The target is a four-helix bundle protein from Gammaproteobacteria.

Target sequence: MTTNQLPEIAKKAERLLIDIEQAVRGFVRYHKYTLGTDLRTQAMAIVRLCHRAWRDRSRQLHWVSELIWAIDELKLSLQLGSQLKAFKNFSQFERLIRAAEEVGRSAGGWKRQLHRKGQNSGTAPGRERAQILSGQATSTRGVNP

Starting binder sequence: MTREEQFRELLKVAREGFRMARRGPSPEDYERLFRKIRRLARGTDDPEIRRSYRRLYRYFRYLQRRQQQ

A model of the two together, with the target as the first chain:
């Protein structure tokens, strides 16, 4: 039996999904089945992409790039929810956005690590292609109302 | 249009924008999105929804700059 420990990012993503599920249970009906559905779907996709990136070694950079897109989408949805007062209070929103940002920082670090691995085997000019919003710089730029 | 309908439309626009951005969009794709966002922002008298459209606009403008040469 080969025991590959799930990476820490997957554990963070699973915790985020749990926290999202708990928050959505408290939404009023018209947020629950619109924004709530979006948040749950997006959080589940993040978990799936973490596992896919871990298991599909031949396409890891691709899956981590998709993961970063999914994290950015969740962060935007959380910000819209805060703007529209879907959360119980600001503290609930703040815990969720901070958890999403932490997953994003981990995904960005993972992507940079994969880029360095590719550069060690040759010239790898493609780093910028996949560095959209979920990297370190993006998580601080795109969140203000 | 009710506040609930406007909220649904806002979320739909956000989803459309992400789907577009992930496909390697052209400058014209972005301009169509921006025109839609501006129209919807002008068409609401709800300041929270208008601010949310402005957030979407800034966000997708930022994406456009990062994705284009």
């Amino acid at each position: 039996m080969t025991t590959n420990q799930l990476p820490e990012i997957a554990k963070k993503a699973e915790r985020l999904l749990i926290d999202i599920e708990q928050a959505v249970r408290g939404f009023v009906r018209y947020h629950k089945y619109t924004l709530g559905t979006d948040l749950r779907t997006q959080a589940m996709a993040i978990v799936r992409l973490c596992h896919r990136a871990w298991r599909d070694r031949s396409r890891q950079l691709h899956w981590v790039s998709e993961l970063i897109w999914a994290i950015d989408e969740l962060k935007l949805s959380l910000q819209l929810g805060s703007q529209l007062k879907a959360f119980k209070n600001f503290s609930q929103f703040e815990r969720l956005i901070r958890a999403a940002e932490e997953v994003g920082r981990s995904a960005g670090g993972w992507k940079r690590q994969l880029h360095r691995k590719g550069q060690n085997s040759g010239t790898a000019p493609g780093r910028e292609r996949a560095q959209i919003l979920s990297g370190q710089a993006t998580s601080t730029r795109g969140v203000n109302p | 249009m009710t506040r609930e309908e406007q909220f649904r439309e806002l979320l739909k626009v956000a989803r459309e924008g992400f789907r577009m951005a992930r496909r390697g969009p052209s400058p014209e794709d972005y301009e169509r999105l921006f025109r839609k966002i501006r129209r919807l922002a002008r068409g609401t008298d709800d300041p929270e929804i208008r601010r949310s459209y402005r957030r979407l606009y800034r966000y997708f403008r930022y994406l456009q700059r990062r994705q284009q040469q």

All structures and binding effects described here are computed predictions, and none is an experimental result.

In the first step, the sequence containing R55→N/L63→Y is predicted to bind far more loosely than the parent, the best design so far. Both changes lie in binder helix 3. R55 rests against target Q79, whereas the shorter asparagine only grazes Q83. Y63 keeps the leucine's contact with target W69 and adds a hydrogen bond to D72, but the binder shifts and its L56 leaves target L80. Neither change can be blamed alone.

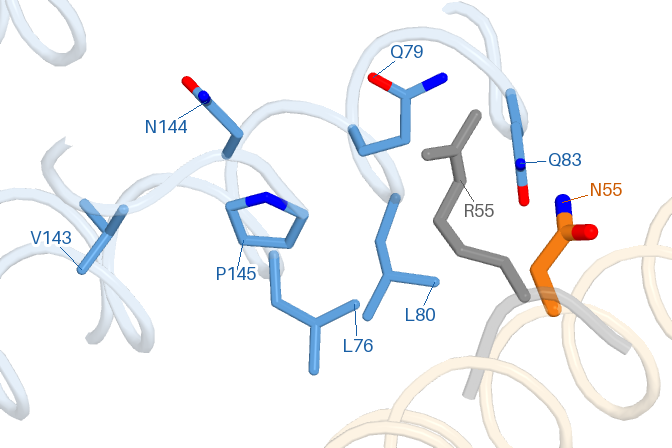
R55→N near target Q79 and Q83, with the old side chain gray, the new one orange and target residues blue. The close-ups each come from a single predicted structure, whose polar contacts are dashed; the description keeps to bonds found in a majority of the models.

Against the parent, the R66→W variant loses heavily on predicted affinity. This helix 3 arginine donates a hydrogen bond to the backbone of target Q131, while tryptophan lies against I132 instead. Binder L10 gains contact with target L80 as binder L56 loses it. The new hydrophobic contacts apparently do not repay what is given up.

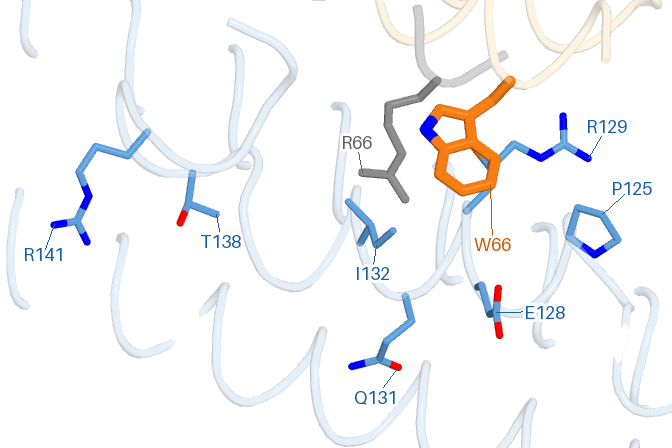
R66→W beside target Q131 and I132.

L10→K/L56→R, compared with the parent, is predicted to reduce affinity sharply. The variant has no reliably modelled binding position. In the parent, L10 of helix 1 brushes target L84, and L56 sits on target L76 and L80. Placing charges against these leucines is probably costly, since they offer nothing to replace lost hydration.

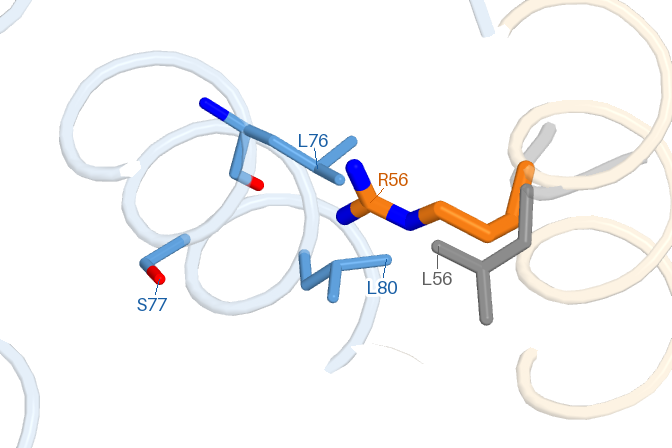
L56→R overlaid on the parent complex, near target L76 and L80.

L11→I/L56→N amounts to a large downgrade in predicted binding. Again the binder cannot be placed with confidence. L11, in helix 1, normally covers target T34 and L35. Isoleucine alters its shape, while asparagine at 56 brings a polar amide to a leucine surface, and either could contribute.

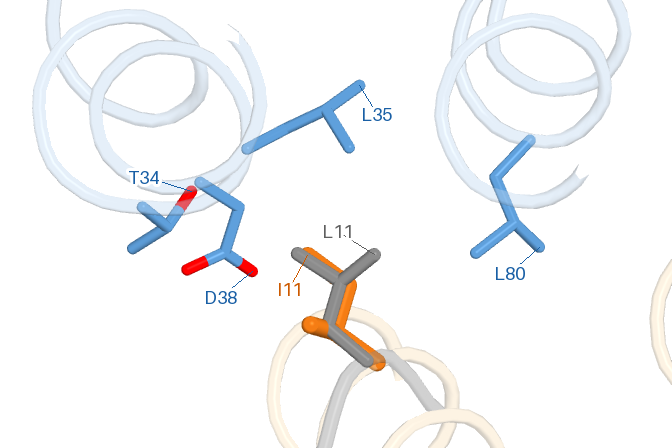
L11→I near target T34 and L35.

If E48→A is introduced, binding is expected to weaken greatly. The helix 3 glutamate forms a salt bridge with K85 in a target loop, which alanine cannot do, and no dependable complex emerges. This single change suggests that the charge pair helps position the binder.

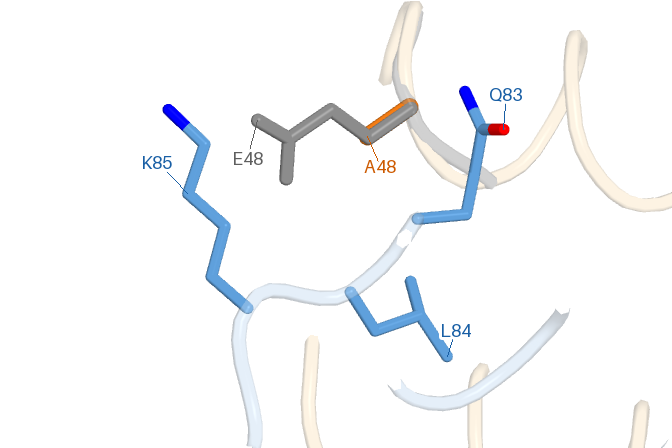
E48→A overlaid on the parent complex, near target K85.

For L11→A/F18→D, the predicted effect on binding is strongly unfavorable. The binding arrangement becomes uncertain. In the parent, F18 of helix 1 spreads across target W69, D72, E73 and L76. Aspartate would remove the ring and bring negative charge toward acidic neighbors, while alanine at 11 would offer little cover for target T34 and L35.

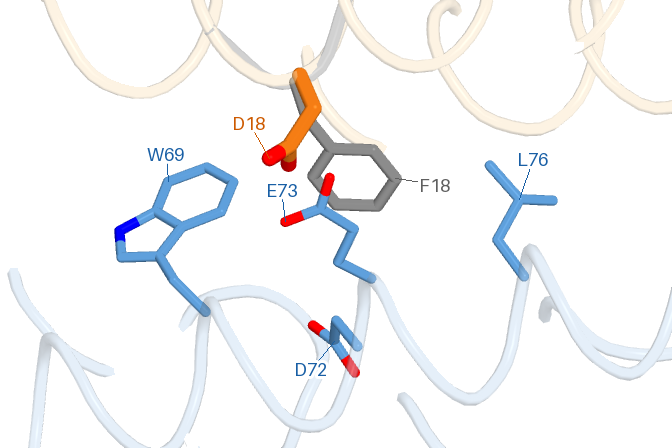
F18→D overlaid on the parent complex, among target W69, D72, E73 and L76.

The sequence containing F7→L/A21→K binds far more loosely in the prediction. In the parent's helix 1, F7 contacts target H31, L35 and L84, and A21 lies against target W69. The variant docks differently, with L7 on target Q83 and L84 and K21 paired with target E73. A new salt bridge is thus no guarantee of improvement when the whole binder moves.

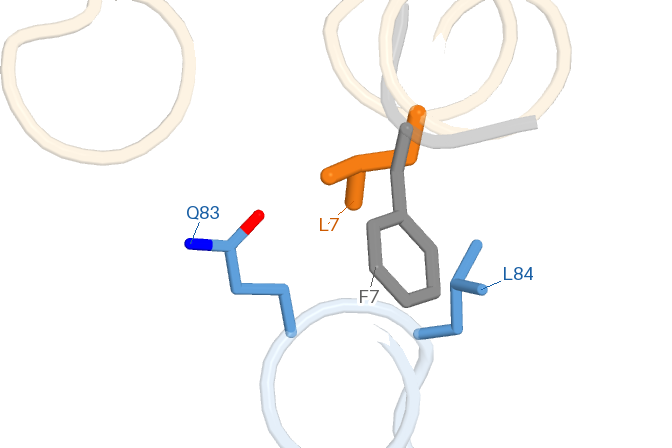
F7→L near target Q83 and L84, with the parent overlaid on the new arrangement.

Set against the parent, the F18→L variant falls well behind on computed affinity. Leucine still reaches target E73 and L76 but no longer W69 or D72, and binder L11 loses target T34. Hydrophobicity alone seems insufficient at 18, where the broad aromatic ring spans more of the target helix.

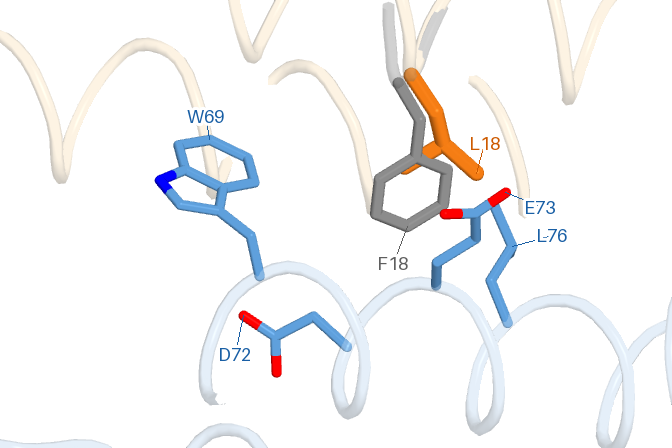
F18→L facing target W69, D72, E73 and L76.

R55→Y is predicted to enhance affinity, and the variant becomes the parent. Tyrosine retains the arginine's contact with target Q79 and extends to L76 and Q83. A ring with a polar tip plausibly suits this border between leucine and glutamines. The gain comes even though binder F18 loses target L76 and binder L63 loses target W69.

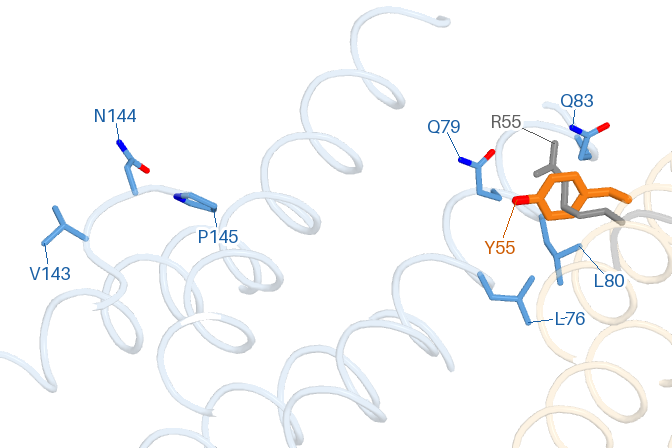
R55→Y beside target L76, Q79 and Q83.

Y59→R represents a downgrade in modelled binding. At this helix 3 position, arginine keeps the tyrosine's contact with target L76 and adds a salt bridge to D72, and the contacts of binder F18 and L63 lost in the previous step return. The contacts therefore do not explain the decline, although a ring may cover L76 better than a flexible chain does.

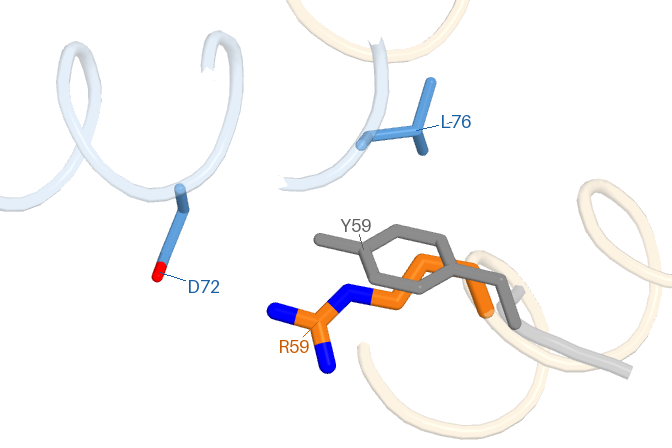
Y59→R near target D72 and L76.

If L56→F is introduced, predicted binding weakens markedly. Phenylalanine meets the same target residues, L76 and L80. Elsewhere, binder L10 gains target L80, binder S52 hydrogen-bonds to target Q83, and binder R8 leaves target T34. These rearrangements hint that the larger ring disturbs a fit that leucine satisfies.

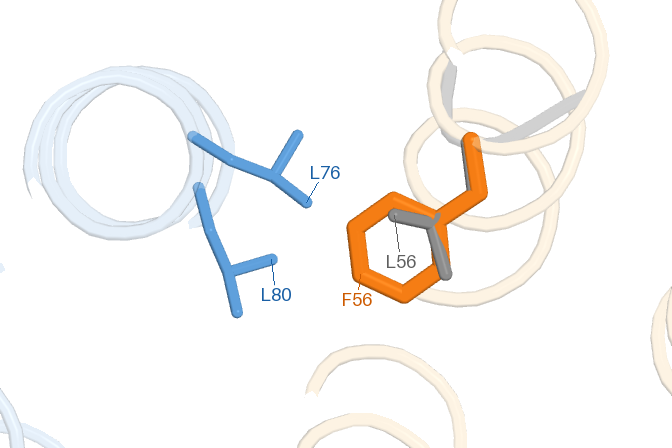
L56→F against target L76 and L80, with the parent overlaid on the variant complex.

For I49→M, the computed effect on binding is roughly neutral, so the parent is retained. Either side chain at this helix 3 position only skims target L84, consistent with a peripheral role. Binder F18 and F60 gain contact with target L76 without evident benefit.

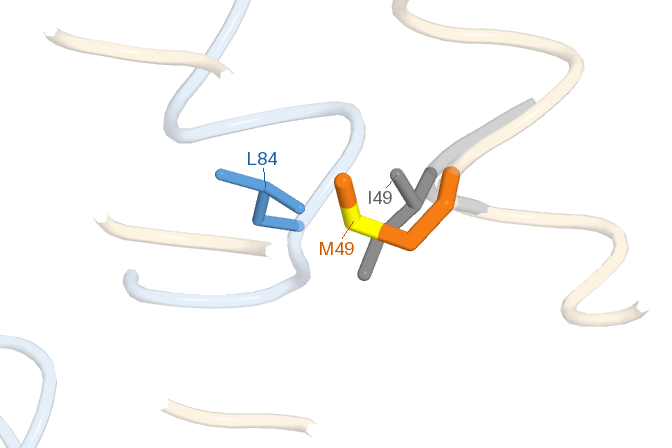
I49→M near target L84, with the parent overlaid on the variant complex.

The sequence containing F18→R/L56→I is expected to bind much more loosely. No trustworthy arrangement is found. Arginine might seem a match for target D72 and E73, but it sacrifices the ring that lies on W69. Isoleucine also reshapes the contact with target L76 and L80, so the cause cannot be isolated.

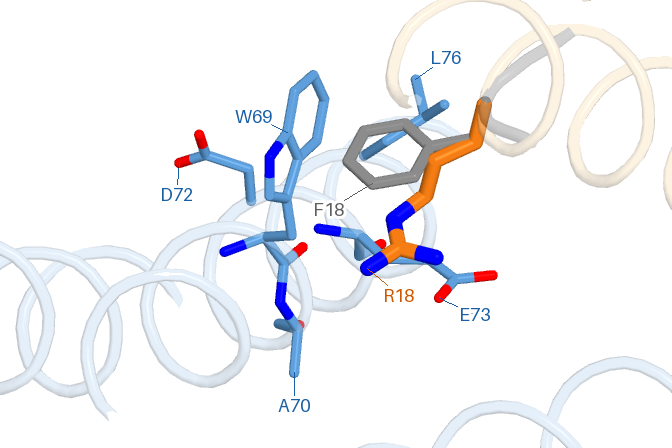
F18→R overlaid on the parent complex, near target W69, D72, E73 and L76.

Against the parent, the A14→V variant wins on predicted affinity and is carried forward. This helix 1 alanine lightly touches target L76 and L80, and valine extends that light contact to E73 and S77, perhaps filling spare room. Binder F18 regains target L76 and binder L63 regains target W69, while binder L10 and E48 lose their packing against target L84 and K85, respectively.

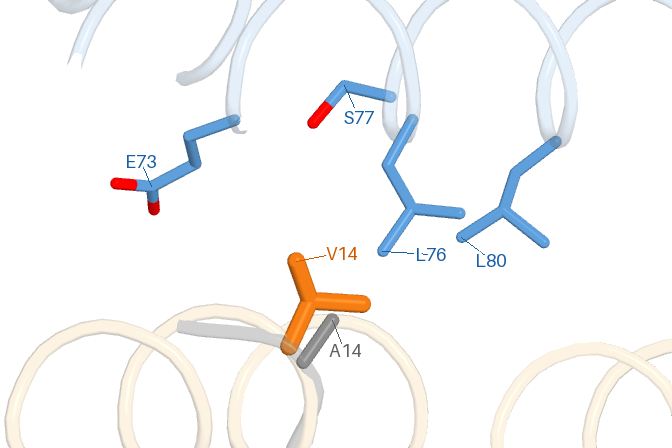
A14→V near target E73, L76, S77 and L80, with the parent overlaid on the variant complex.

R38→Q is predicted to leave affinity about the same, and it is not adopted. The position lies in binder helix 2, where neither residue makes a persistent contact with the target, which probably explains the indifference.

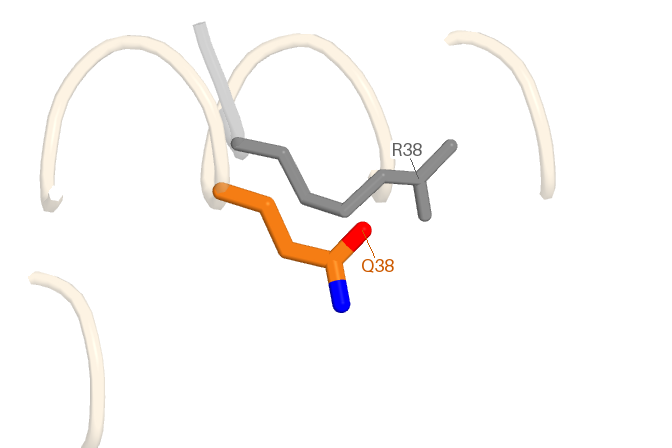
R38→Q, with no target residue close enough to be drawn.

L10→F/Y55→N constitutes a severe downgrade in computed binding. The model cannot settle on a complex. Asparagine removes the ring that spans target L76, Q79 and Q83, while phenylalanine adds bulk where L10 only brushes target L84. Both variants carrying N55 fare poorly, though each includes another change.

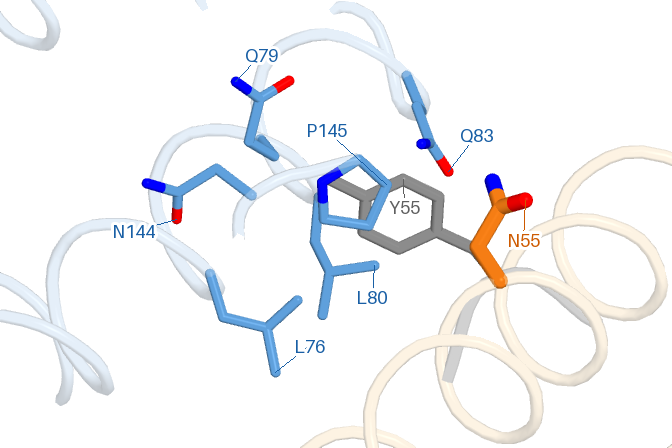
Y55→N overlaid on the parent complex, near target L76, Q79 and Q83.

If R15→D is introduced, binding is expected to weaken substantially. Reversing this helix 1 charge removes the salt bridge to target D38 and leaves aspartate near target E73, where repulsion is likely. The binder shifts, its R51 approaches the similarly charged target K85, and a new salt bridge from its R66 to target D72 evidently fails to compensate.

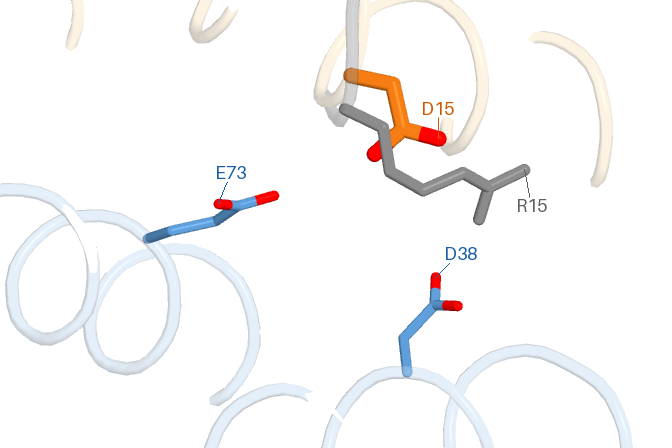
R15→D near target D38 and E73.

For F7→L/Y62→W, the predicted effect on binding is favorable, and both changes are kept. F7 contacts target H31, T34, L35 and L84, whereas L7 settles on Y30 and T34. In helix 3, W62 lies against target V143, as the tyrosine does in the parent. Binder R3 gains contact with target Y30, and binder E48 again forms a salt bridge with target K85. Neither change can be credited alone, but the earlier loss with F7→L/A21→K evidently does not rule out leucine at 7.

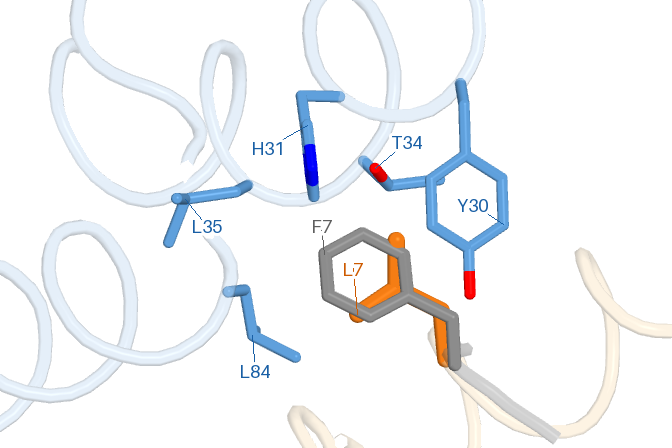
F7→L near target Y30, H31, T34, L35 and L84.

The best design overall carries F7→L/A14→V/R55→Y/Y62→W. It is predicted to bind far better than the starting design, with a confidently modelled interface.

Final binder sequence: MTREEQLRELLKVVREGFRMARRGPSPEDYERLFRKIRRLARGTDDPEIRRSYRYLYRYFRWLQRRQQQ

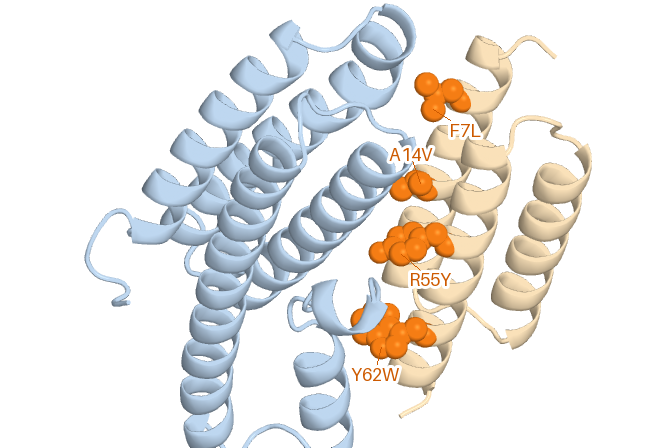
The final complex, with the target pale blue, the binder pale orange and side chains that differ from the start as orange spheres.

The predictions favor a binder whose helices 1 and 3 cover the target's W69, L76 and L80 with closely fitted side chains. On the binder, this means phenylalanine at 18, leucine at 56, valine at 14 and tyrosines at 55 and 59. L11 covers target T34 and L35 in the best design, and L7 and W62 are supported as a pair. Around this core, the predictions favor arginine at 15 for target D38, glutamate at 48 for target K85, and arginine over tryptophan at 66. Binder R22 also pairs with target E66, although it is never varied, while binder positions 38 and 49 tolerate the changes tried.

The predictions disfavor shrinking binder residue 18, enlarging 56, and removing or reversing the charges at 15 and 48. Variants that put polar or charged residues at 18 or 56 also fare badly, though always alongside another change. A new salt bridge or hydrogen bond is no reason to expect tighter binding if it costs a well-fitted hydrophobic contact or displaces the binder.